# Fitting a nanobody to AroM, mutation by mutation

How does a binder grip a surface where small hydrophobic side chains lie among acids and amides? Covering nonpolar atoms is favorable, but burying a polar group costs energy unless a new partner replaces the water it loses. That is the problem at this site on the AroM protein from Bacillales, a patch of strands, helices and loops.

The target sequence: MRHSKIAIVTIGQAPRKDMAEDIQQLREAGLQVQEVGVLDLLSPSEIATLAPSSVDTDILVTLLTNGQQVKLSKQKLMPYIQTCISNLHEFTWVLLMCTGDFTNKLPFKNLLLPDRMMINLVKGLQTELVLGLIGPEPDQQTTVAEKWQKAQFAVSFSASSPYHFNAQDLLTKAQQLEDHGADLLILDCMGYSTTMKNTIKDKLNIPIIVPREAVFTILKAIC

The starting nanobody: QVQLQESGGGLVQPGGSLRLSCSASGSGFVITIMGWYRQALGKQRELVANIYRNGRTEYIDSVKGRFTISRDNAKNMVYLQMNSLKPEDTAVYFCNAKALHRLRVGPPSEYWGQGTQVTVSS

Predicted structure:
């Protein structure tokens, strides 16, 4: 039998109740899954020190166990991510549940990075795709767009948070990106679900990638 | 910057056919949507047809079944085949393109040709 122990690391707090069904499906497929939160041992006042300042341009969005969405400075969060992952060497794979760009910042052998996985997946589809990107917050536009432009894609961006989910808002933003000529829609956060995609997919004429859905499918296939 | 050049307009009898062509040129952009608009004398400019990179098309109802838009992505060309022409199709036809900058973030920019006259008259 395969001996696959998977650590799922949220940049917020574990457990992620909004992902509970998807994580249970991994366990039903035979994976040994442990959820770990980068912020699990931090007090509310310590978490507050990680908020982005006016000079922070690389902002991450995540969920706390009390159900609240928070914005974090990626730069301030990095030492906590590094410490958290360094303690997980016993796992076959460590999945960082964030589509942020951590290339060359987290040199761990057993680390799966959704941004790297999604960029290479999309490159494998076609070389000339125009991407419509949806992320949680408008102030992430530059960082998210530049990540995909660095991979040689032309992009457009709109924001509709998965943590304050509104199906009509998501549809409106997705239709706007389609009207701008996107070939492919990417809901570029691990917080988006297959269920959220399903509220809009029949009303669009372009395919939709949900990174969590894709990454979990890959985990089930290789573990 | 994207530049558009139309050709193929002219005078034709009712029931006749014309083929419009438009070439797009420019570096640093990806052309996402190409299309044709028309403006009859004293009227507002209206969409006739759009074509997307993947070949998907949209038509205004009054031209469905008579007009066909097509696209050559390698040459950055768009074509409008107009069959069964009617006097109400008489207008200046404008090529349109929407394009994204490869290195800058923002909504697509919109570009227009100078227009080509189509006249349907007996």
């Amino acid at each position: 039998m395969r001996h696959s122990k998977i650590a799922i690391v949220t940049i917020g707090q574990a457990p992620r109740k909004d992902m509970a069904e998807d994580i249970q499906q991994l366990r039903e497929a035979g994976l040994q899954v442990q959820e770990v939160g980068v912020l699990d041992l931090l007090s509310p006042s310590e978490i507050a020190t990680l908020a982005p300042s006016s000079v922070d341009t690389d902002i991450l969005v995540t969920l706390l166990t009390n159900g609240q969405q928070v914005k974090l400075s990626k730069q301030k969060l990095m030492p906590y991510i590094q410490t958290c992952i360094s303690n997980l060497h016993e796992f076959t794979w460590v999945l960082l549940m964030c589509t942020g760009d951590f290339t060359n910042k987290l040199p761990f052998k057993n680390l799966l990075l959704p941004d790297r996985m999604m960029i290479n997946l999309v490159k494998g589809l076609q070389t000339e795709l125009v991407l419509g990107l949806i992320g949680p917050e408008p102030d992430q536009q530059t960082t998210v767009a530049e990540k995909w432009q660095k991979a040689q894609f032309a992009v457009s961006f709109s924001a509709s948070s998965p943590y304050h989910f509104n199906a009509q808002d998501l549809l409106t933003k997705a239709q706007q990106l389609e009207d701008h000529g996107a070939d492919l829609l990417i809901l570029d956060c691990m917080g988006y679900s297959t269920t959220m995609k399903n509220t809009i997919k029949d009303k669009l004429n372009i395919p939709i990638i949900v990174p969590r859905e894709a990454v979990f499918t890959i985990l089930k296939a290789i573990c | 910057q994207v530049q558009l050049q139309e050709s193929g307009g002219g005078l034709v009898q009712p029931g006749g056919s014309l083929r419009l062509s438009c070439s797009a040129s420019g570096s640093g952009f990806v052309i996402t949507i190409m299309g044709w608009y028309r403006q009859a004398l004293g009227k507002q400019r209206e969409l006739v047809a759009n074509i997307y990179r993947n070949g998907r098309t949209e038509y205004i109802d009054s031209v469905k079944g008579r007009f066909t838009i097509s696209r050559d992505n390698a040459k950055n060309m768009v074509y409008l085949q107009m069959n069964s022409l009617k006097p109400e199709d008489t207008a200046v036809y404008f090529c349109n393109a929407k394009a994204l900058h490869r290195l800058r973030v923002g909504p697509p920019s919109e570009y227009w040709g100078q227009g080509t006259q189509v006249t349907v008259s007996s």

All structures and outcomes here are computed predictions, with no binding measurements behind them. Numbering is sequential along each chain, not by an antibody scheme, and every residue mentioned from 128 upward is the target's.

The nanobody meets AroM with its three variable loops, CDR1, CDR2 and CDR3. Each candidate is made from, and compared with, the best design so far, called the template.

## K98R

Lys98, in the binder's CDR3, has no lasting contact with the target. Swapping it for arginine is predicted to be neutral, and the template stays. Arg98 finds no steady partner either, which probably explains why exchanging one positive side chain for another matters little.

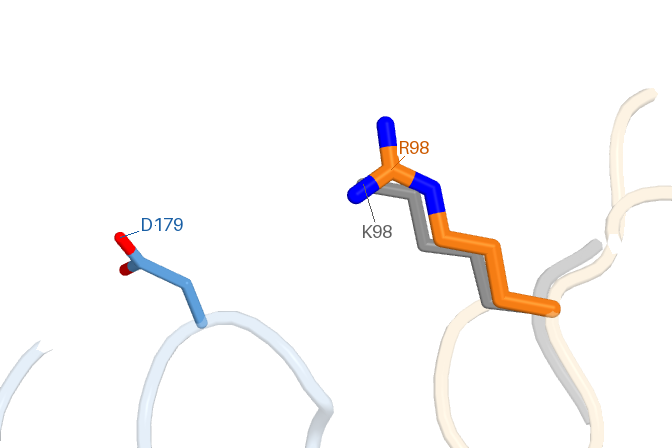
K98R near the target's Asp179, with the old side chain in gray, the new one in orange and the target in blue. Only one of the repeated predictions is pictured each time, with dashes for its possible hydrogen bonds; the text counts only contacts that most of the models share.

## T32N + I33N

In CDR1, Thr32 rests against the target's Val130 and Gly181 and hydrogen-bonds to the His180 backbone, while Ile33 lies against His180 and Gly181. With asparagine at both positions, the candidate ranks far lower. It cannot be placed reliably on AroM. Polar amides may suit this close packing poorly, though neither mutation can be blamed individually.

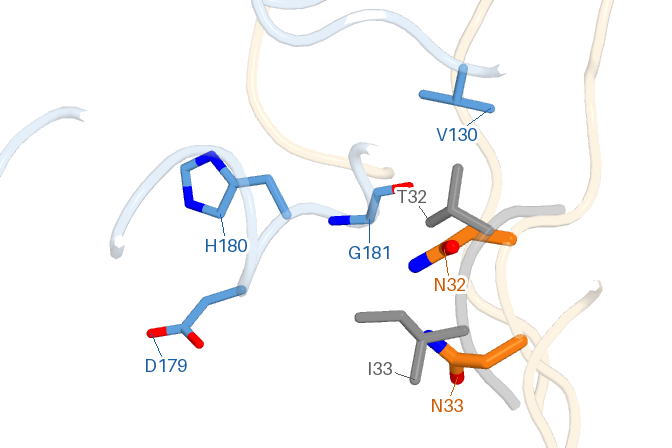
T32N + I33N with the target's Val130, Asp179, His180 and Gly181.

## V30A

Val30, also in CDR1, leans on the target's Ala154. Trimming it to alanine is predicted to be beneficial, and this candidate becomes the template. Ala30 only grazes Val130 and Ala154, while the binder's Leu100 gains contact with Ser156. A smaller side chain may let neighboring loops settle differently, but the contacts offer no firm explanation.

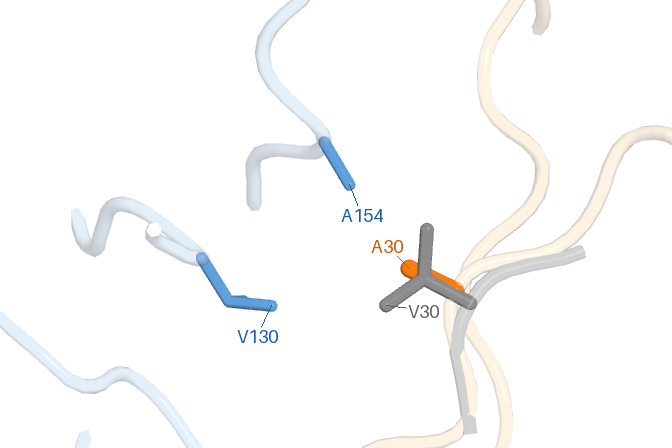
V30A beside the target's Val130 and Ala154.

## A99P

Ala99 sits early in CDR3 and does not consistently touch AroM. Proline here is predicted to be strongly deleterious, leaving no trustworthy binding orientation. Because proline restricts the backbone and lacks an amide hydrogen, it may disturb the shape of the loop that follows.

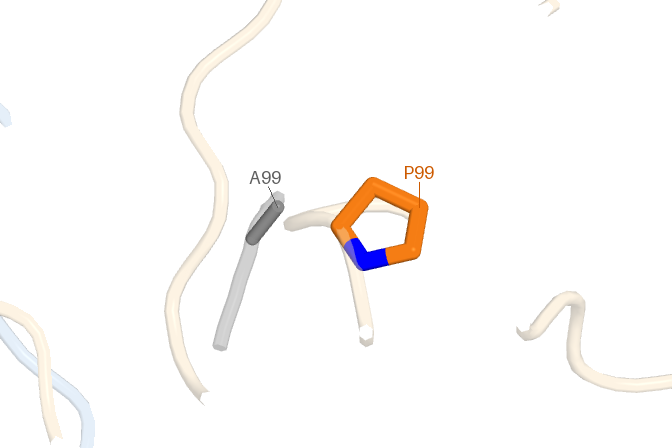
A99P, with no target residue near enough to be drawn.

## L103S + R104E

Further along CDR3, Leu103 brushes the target's Gln149, and Arg104 hydrogen-bonds to that residue through its own backbone. With serine and glutamate in their places, the modelled interface improves, and both mutations join the template.

The Gln149 contacts persist, and the changes appear nearby. The binder's Arg102 gives up a salt bridge with Glu128, gaining a backbone hydrogen bond to Gln149 and packing against Ala154. Val105 reaches Val155, while Leu100 leaves Ser156. Shedding a little-used hydrophobic group or reversing a charge may help the loop reseat, but their effects cannot be separated.

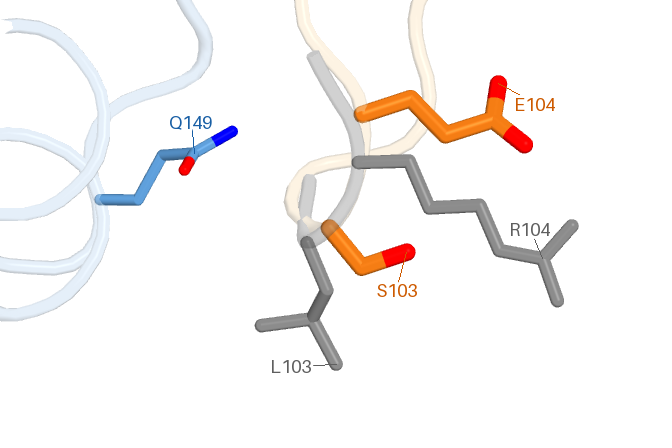
L103S + R104E next to the target's Gln149.

## A30V

The binder's Ala30, in light contact with Val130 and Ala154, now returns to valine. The ranking is essentially unchanged, so alanine stays. Val30 sits more snugly against both residues, while Arg102 trades its Ala154 contact for a hydrogen bond to the Gln152 backbone. Alanine's earlier advantage therefore seems to depend on the CDR3 sequence around it.

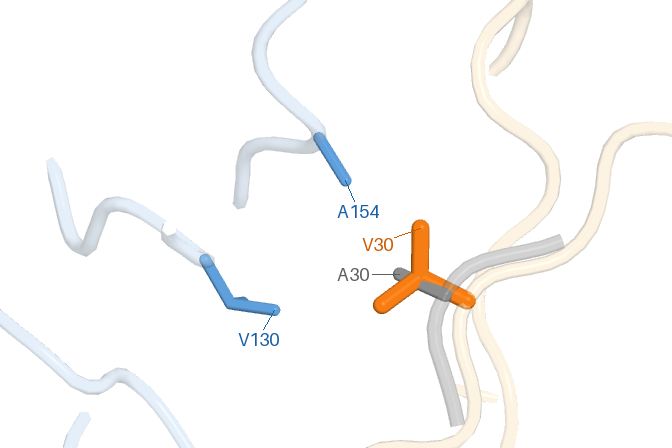
A30V with the target's Val130 and Ala154.

## P107T + P108H

Pro107 and Pro108 in CDR3 both lie against the target's His180. When they become threonine and histidine, the modelled interface deteriorates sharply. Thr107 has no stable contact, and His108 only skims His180. Elsewhere, Ile33 loses Gly181, Leu100 loses Ala154 and Arg102 loses its Gln149 bond, although some new contacts form. The prolines probably supply both a packing surface and stiffness for the loop.

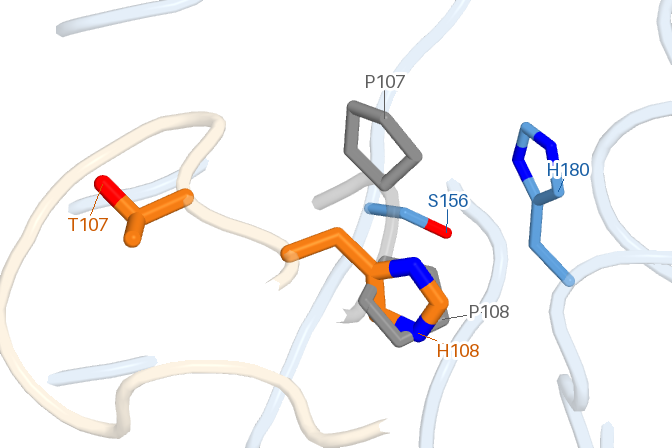
P107T + P108H near the target's Ser156 and His180.

## P107K

Here only Pro107, resting on His180, changes, this time to lysine. The candidate ranks lower. Lys107 still contacts His180, but the binder's Gly106 loses a backbone-to-backbone hydrogen bond with the target's Val155, and Leu100 also parts from Val155. This suggests that proline helps by holding the adjacent backbone in position.

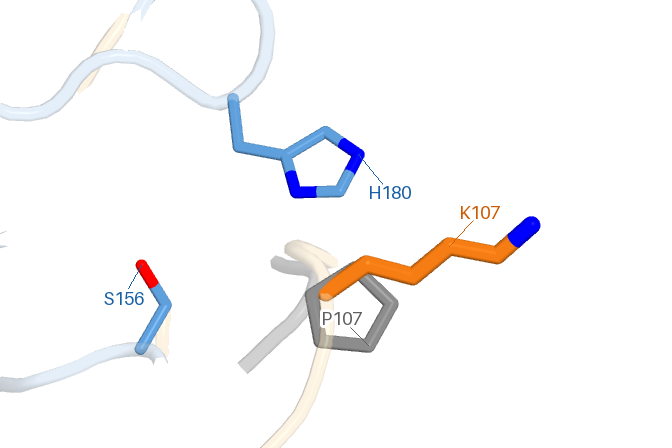
P107K with the target's Ser156 and His180.

## T32V + R53S

Arg53 in CDR2 forms a salt bridge with the target's Asp183, packs against it and Val130, and hydrogen-bonds to the Glu128 backbone. It becomes serine, while Thr32, bonded to the His180 backbone, becomes valine. The pair is predicted to be deleterious.

Val32 keeps threonine's packing but, lacking a hydroxyl, loses the hydrogen bond. Ser53 manages only a hydrogen bond to Asp183. Either loss could account for the result.

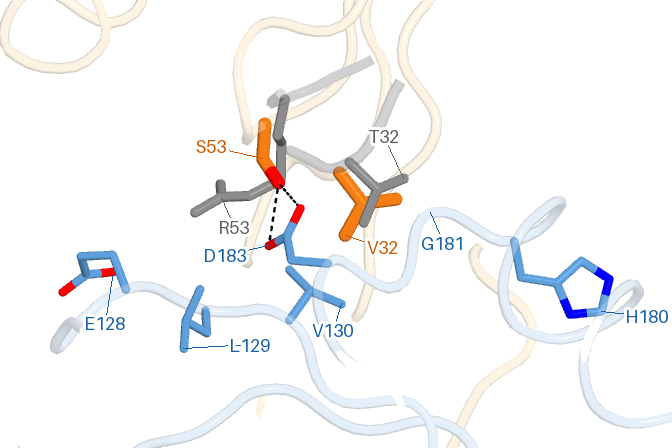
T32V + R53S among the target's Glu128, Leu129, Val130, His180, Gly181 and Asp183.

## R53L + R102H

Leucine replaces Arg53, the partner of Asp183, and histidine replaces Arg102, which contacts Gln149 and Ala154. This candidate ranks below the template. His102 preserves arginine's contacts, whereas Leu53 merely rests against Asp183. Position 53 is the likelier cause, since leucine cannot balance the acid's charge, but the mutations are not tested separately.

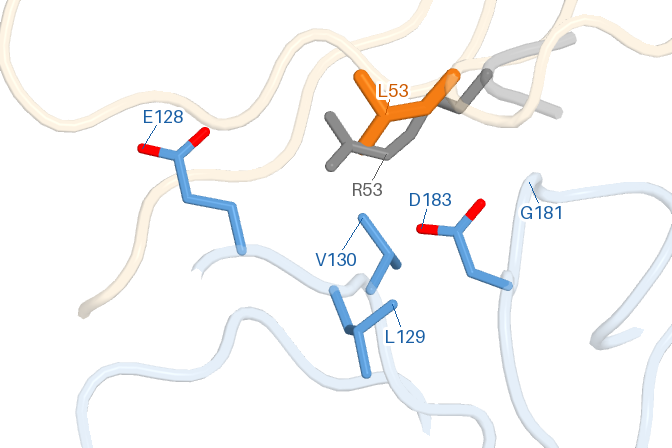
R53L with the target's Glu128, Leu129, Val130, Gly181 and Asp183.

## G106L

Gly106 in CDR3 pairs its backbone with that of Val155, on a target strand. With leucine here, the modelled interface deteriorates. Leu106 makes no lasting contact, Leu100 shifts from Ala154 to Ser156, and Arg102 lets go of Gln149 and Ala154. Having no side chain, glycine probably allows a close approach or a backbone bend that leucine cannot match.

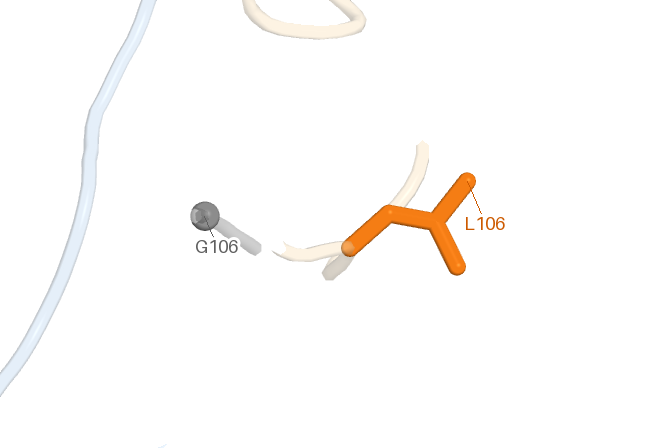
G106L, with the old binder laid onto the new pose and no target residue close enough to draw.

## I33V + Y52E

In the template, Ile33 contacts the target's Gly181, and Tyr52 in CDR2 lightly touches Glu178, Asp179 and Gly181. Changing them to valine and glutamate lowers the ranking. Neither new residue holds a contact, and Thr32 loses its Val130 packing and His180 hydrogen bond. Valine may be too short, or glutamate may be repelled by the nearby acids.

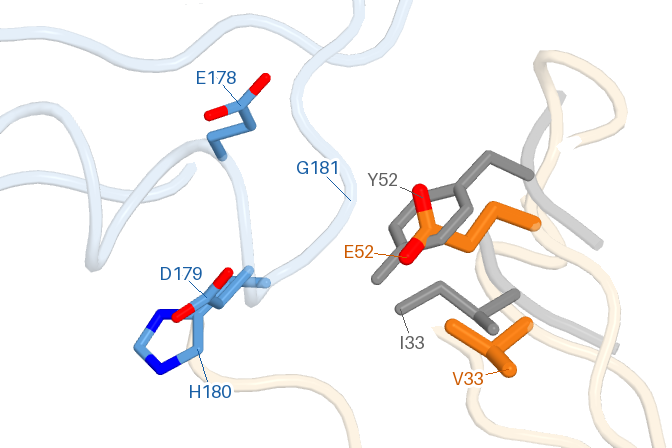
I33V + Y52E facing the target's Glu178, Asp179, His180 and Gly181.

## R102G

The binder's Arg102 lies against Ala154 and bonds through its backbone to Gln149. Removing its side chain is predicted to be deleterious. Gly102 retains only a faint touch on Gln149. Since histidine keeps the contacts that glycine loses, a side chain here probably provides packing and steadies the backbone.

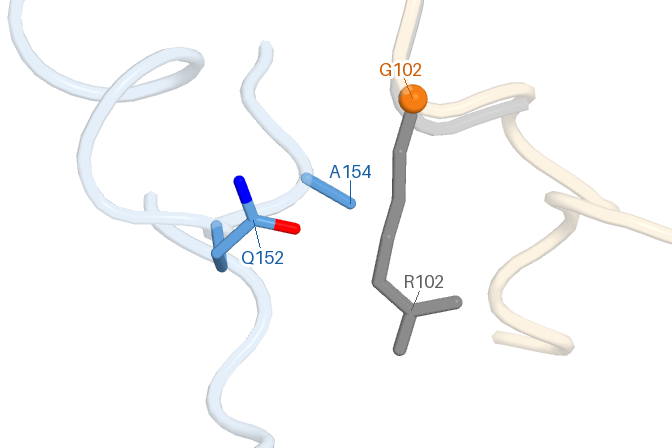
R102G near the target's Gln152 and Ala154.

## R56Y + L100N

Arg56 in CDR2 rests on the target's Asn205, and Leu100 in CDR3 covers Ala154 and Val155. With tyrosine and asparagine respectively, the candidate ranks far lower, and no dependable model of the complex emerges. An amide on that hydrophobic strand is a plausible cause, although Tyr56 may contribute.

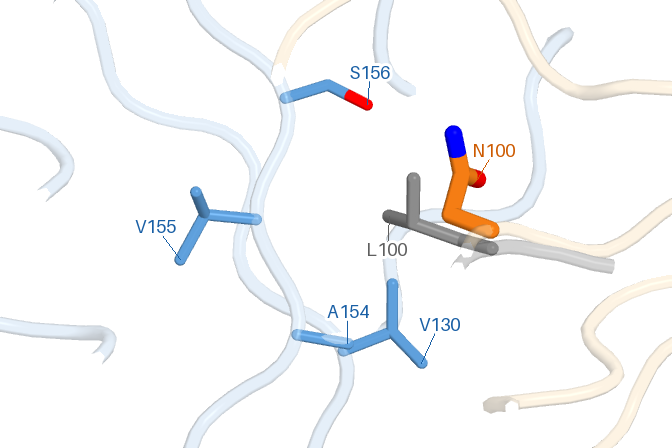
L100N laid onto the earlier design's pose, with the target's Val130, Ala154, Val155 and Ser156.

## R53Y

Tyrosine takes the place of Arg53, which engages the target's Glu128, Val130 and Asp183. The modelled interface deteriorates. Tyr53 packs against Glu128 and Val130, and the binder's Asn54 gains a backbone hydrogen bond to Asp183. However, the salt bridge and the Glu128 hydrogen bond disappear, as does Arg102's contact with Ala154. Like serine and leucine, tyrosine lacks the combination of reach and positive charge that this spot appears to prefer.

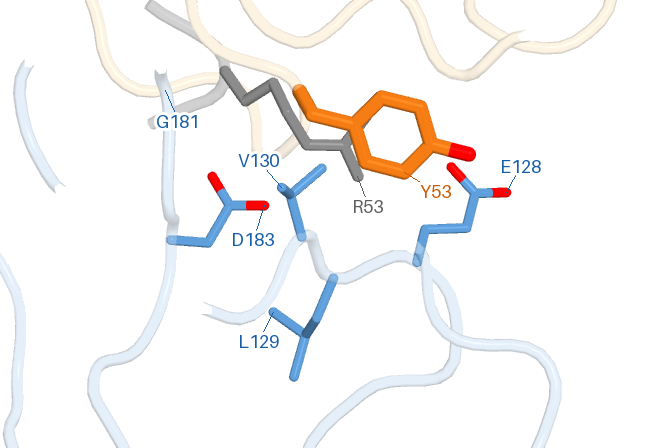
R53Y among the target's Glu128, Leu129, Val130, Gly181 and Asp183.

## I33L + E104T

The binder's Ile33, against Gly181, becomes leucine, and Glu104, whose backbone bonds to Gln149, becomes threonine. Together they are predicted to be deleterious. Thr104 keeps the bond, but Leu33 loses its contact. Leu100 leaves Val155, and Arg102 exchanges Gln149 and Ala154 for the Glu128 salt bridge. Altered branching at 33 or the lost charge at 104 could be responsible.

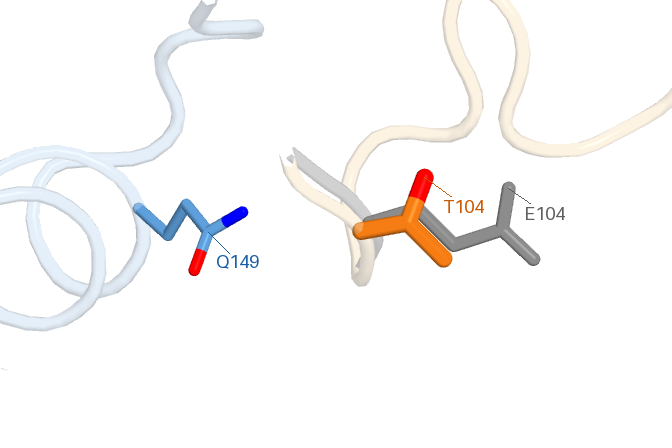
E104T beside the target's Gln149.

## V30A + L103S + R104E: the resulting design

The best design carries these three mutations and ranks far higher than the starting nanobody, with moderate confidence in its predicted interface.

Its sequence: QVQLQESGGGLVQPGGSLRLSCSASGSGFAITIMGWYRQALGKQRELVANIYRNGRTEYIDSVKGRFTISRDNAKNMVYLQMNSLKPEDTAVYFCNAKALHRSEVGPPSEYWGQGTQVTVSS

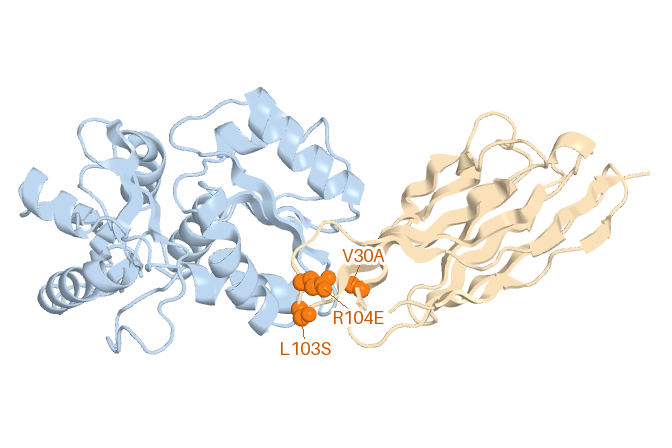
The whole final complex, with AroM in pale blue, the nanobody in pale orange and side chains that differ from the start as orange spheres.

## What this target wants from a binder

Around the target's Val130, Gly181 and Asp183, the predictions favor packing combined with well-placed polar groups. Binder position 53 does best with arginine, which reaches both the acid and the Glu128 backbone. Threonine at 32 offers packing and a hydroxyl, and isoleucine at 33 reaches Gly181, though the evidence for both comes from paired mutations.

Along Ala154 and Val155, the predictions favor a CDR3 with hydrophobic side chains at 100 and 105, a substantial side chain at 102, and glycine at 106 for backbone pairing. Prolines at 107 and 108 meet His180 and probably brace the loop. Ser103 and Glu104 are favored as a pair, and with them position 30 accepts alanine or valine.

The predictions argue against proline at 99, bulk at 106 and uncharged replacements at 53. Less directly, they also discourage asparagine at 32, 33 or 100 and an acid at 52. A salt bridge from Arg102 to Glu128 is no goal in itself, since it recurs in several lower-ranking candidates. Keeping the CDR3 backbone bonded to Gln149 and Val155 appears to matter more.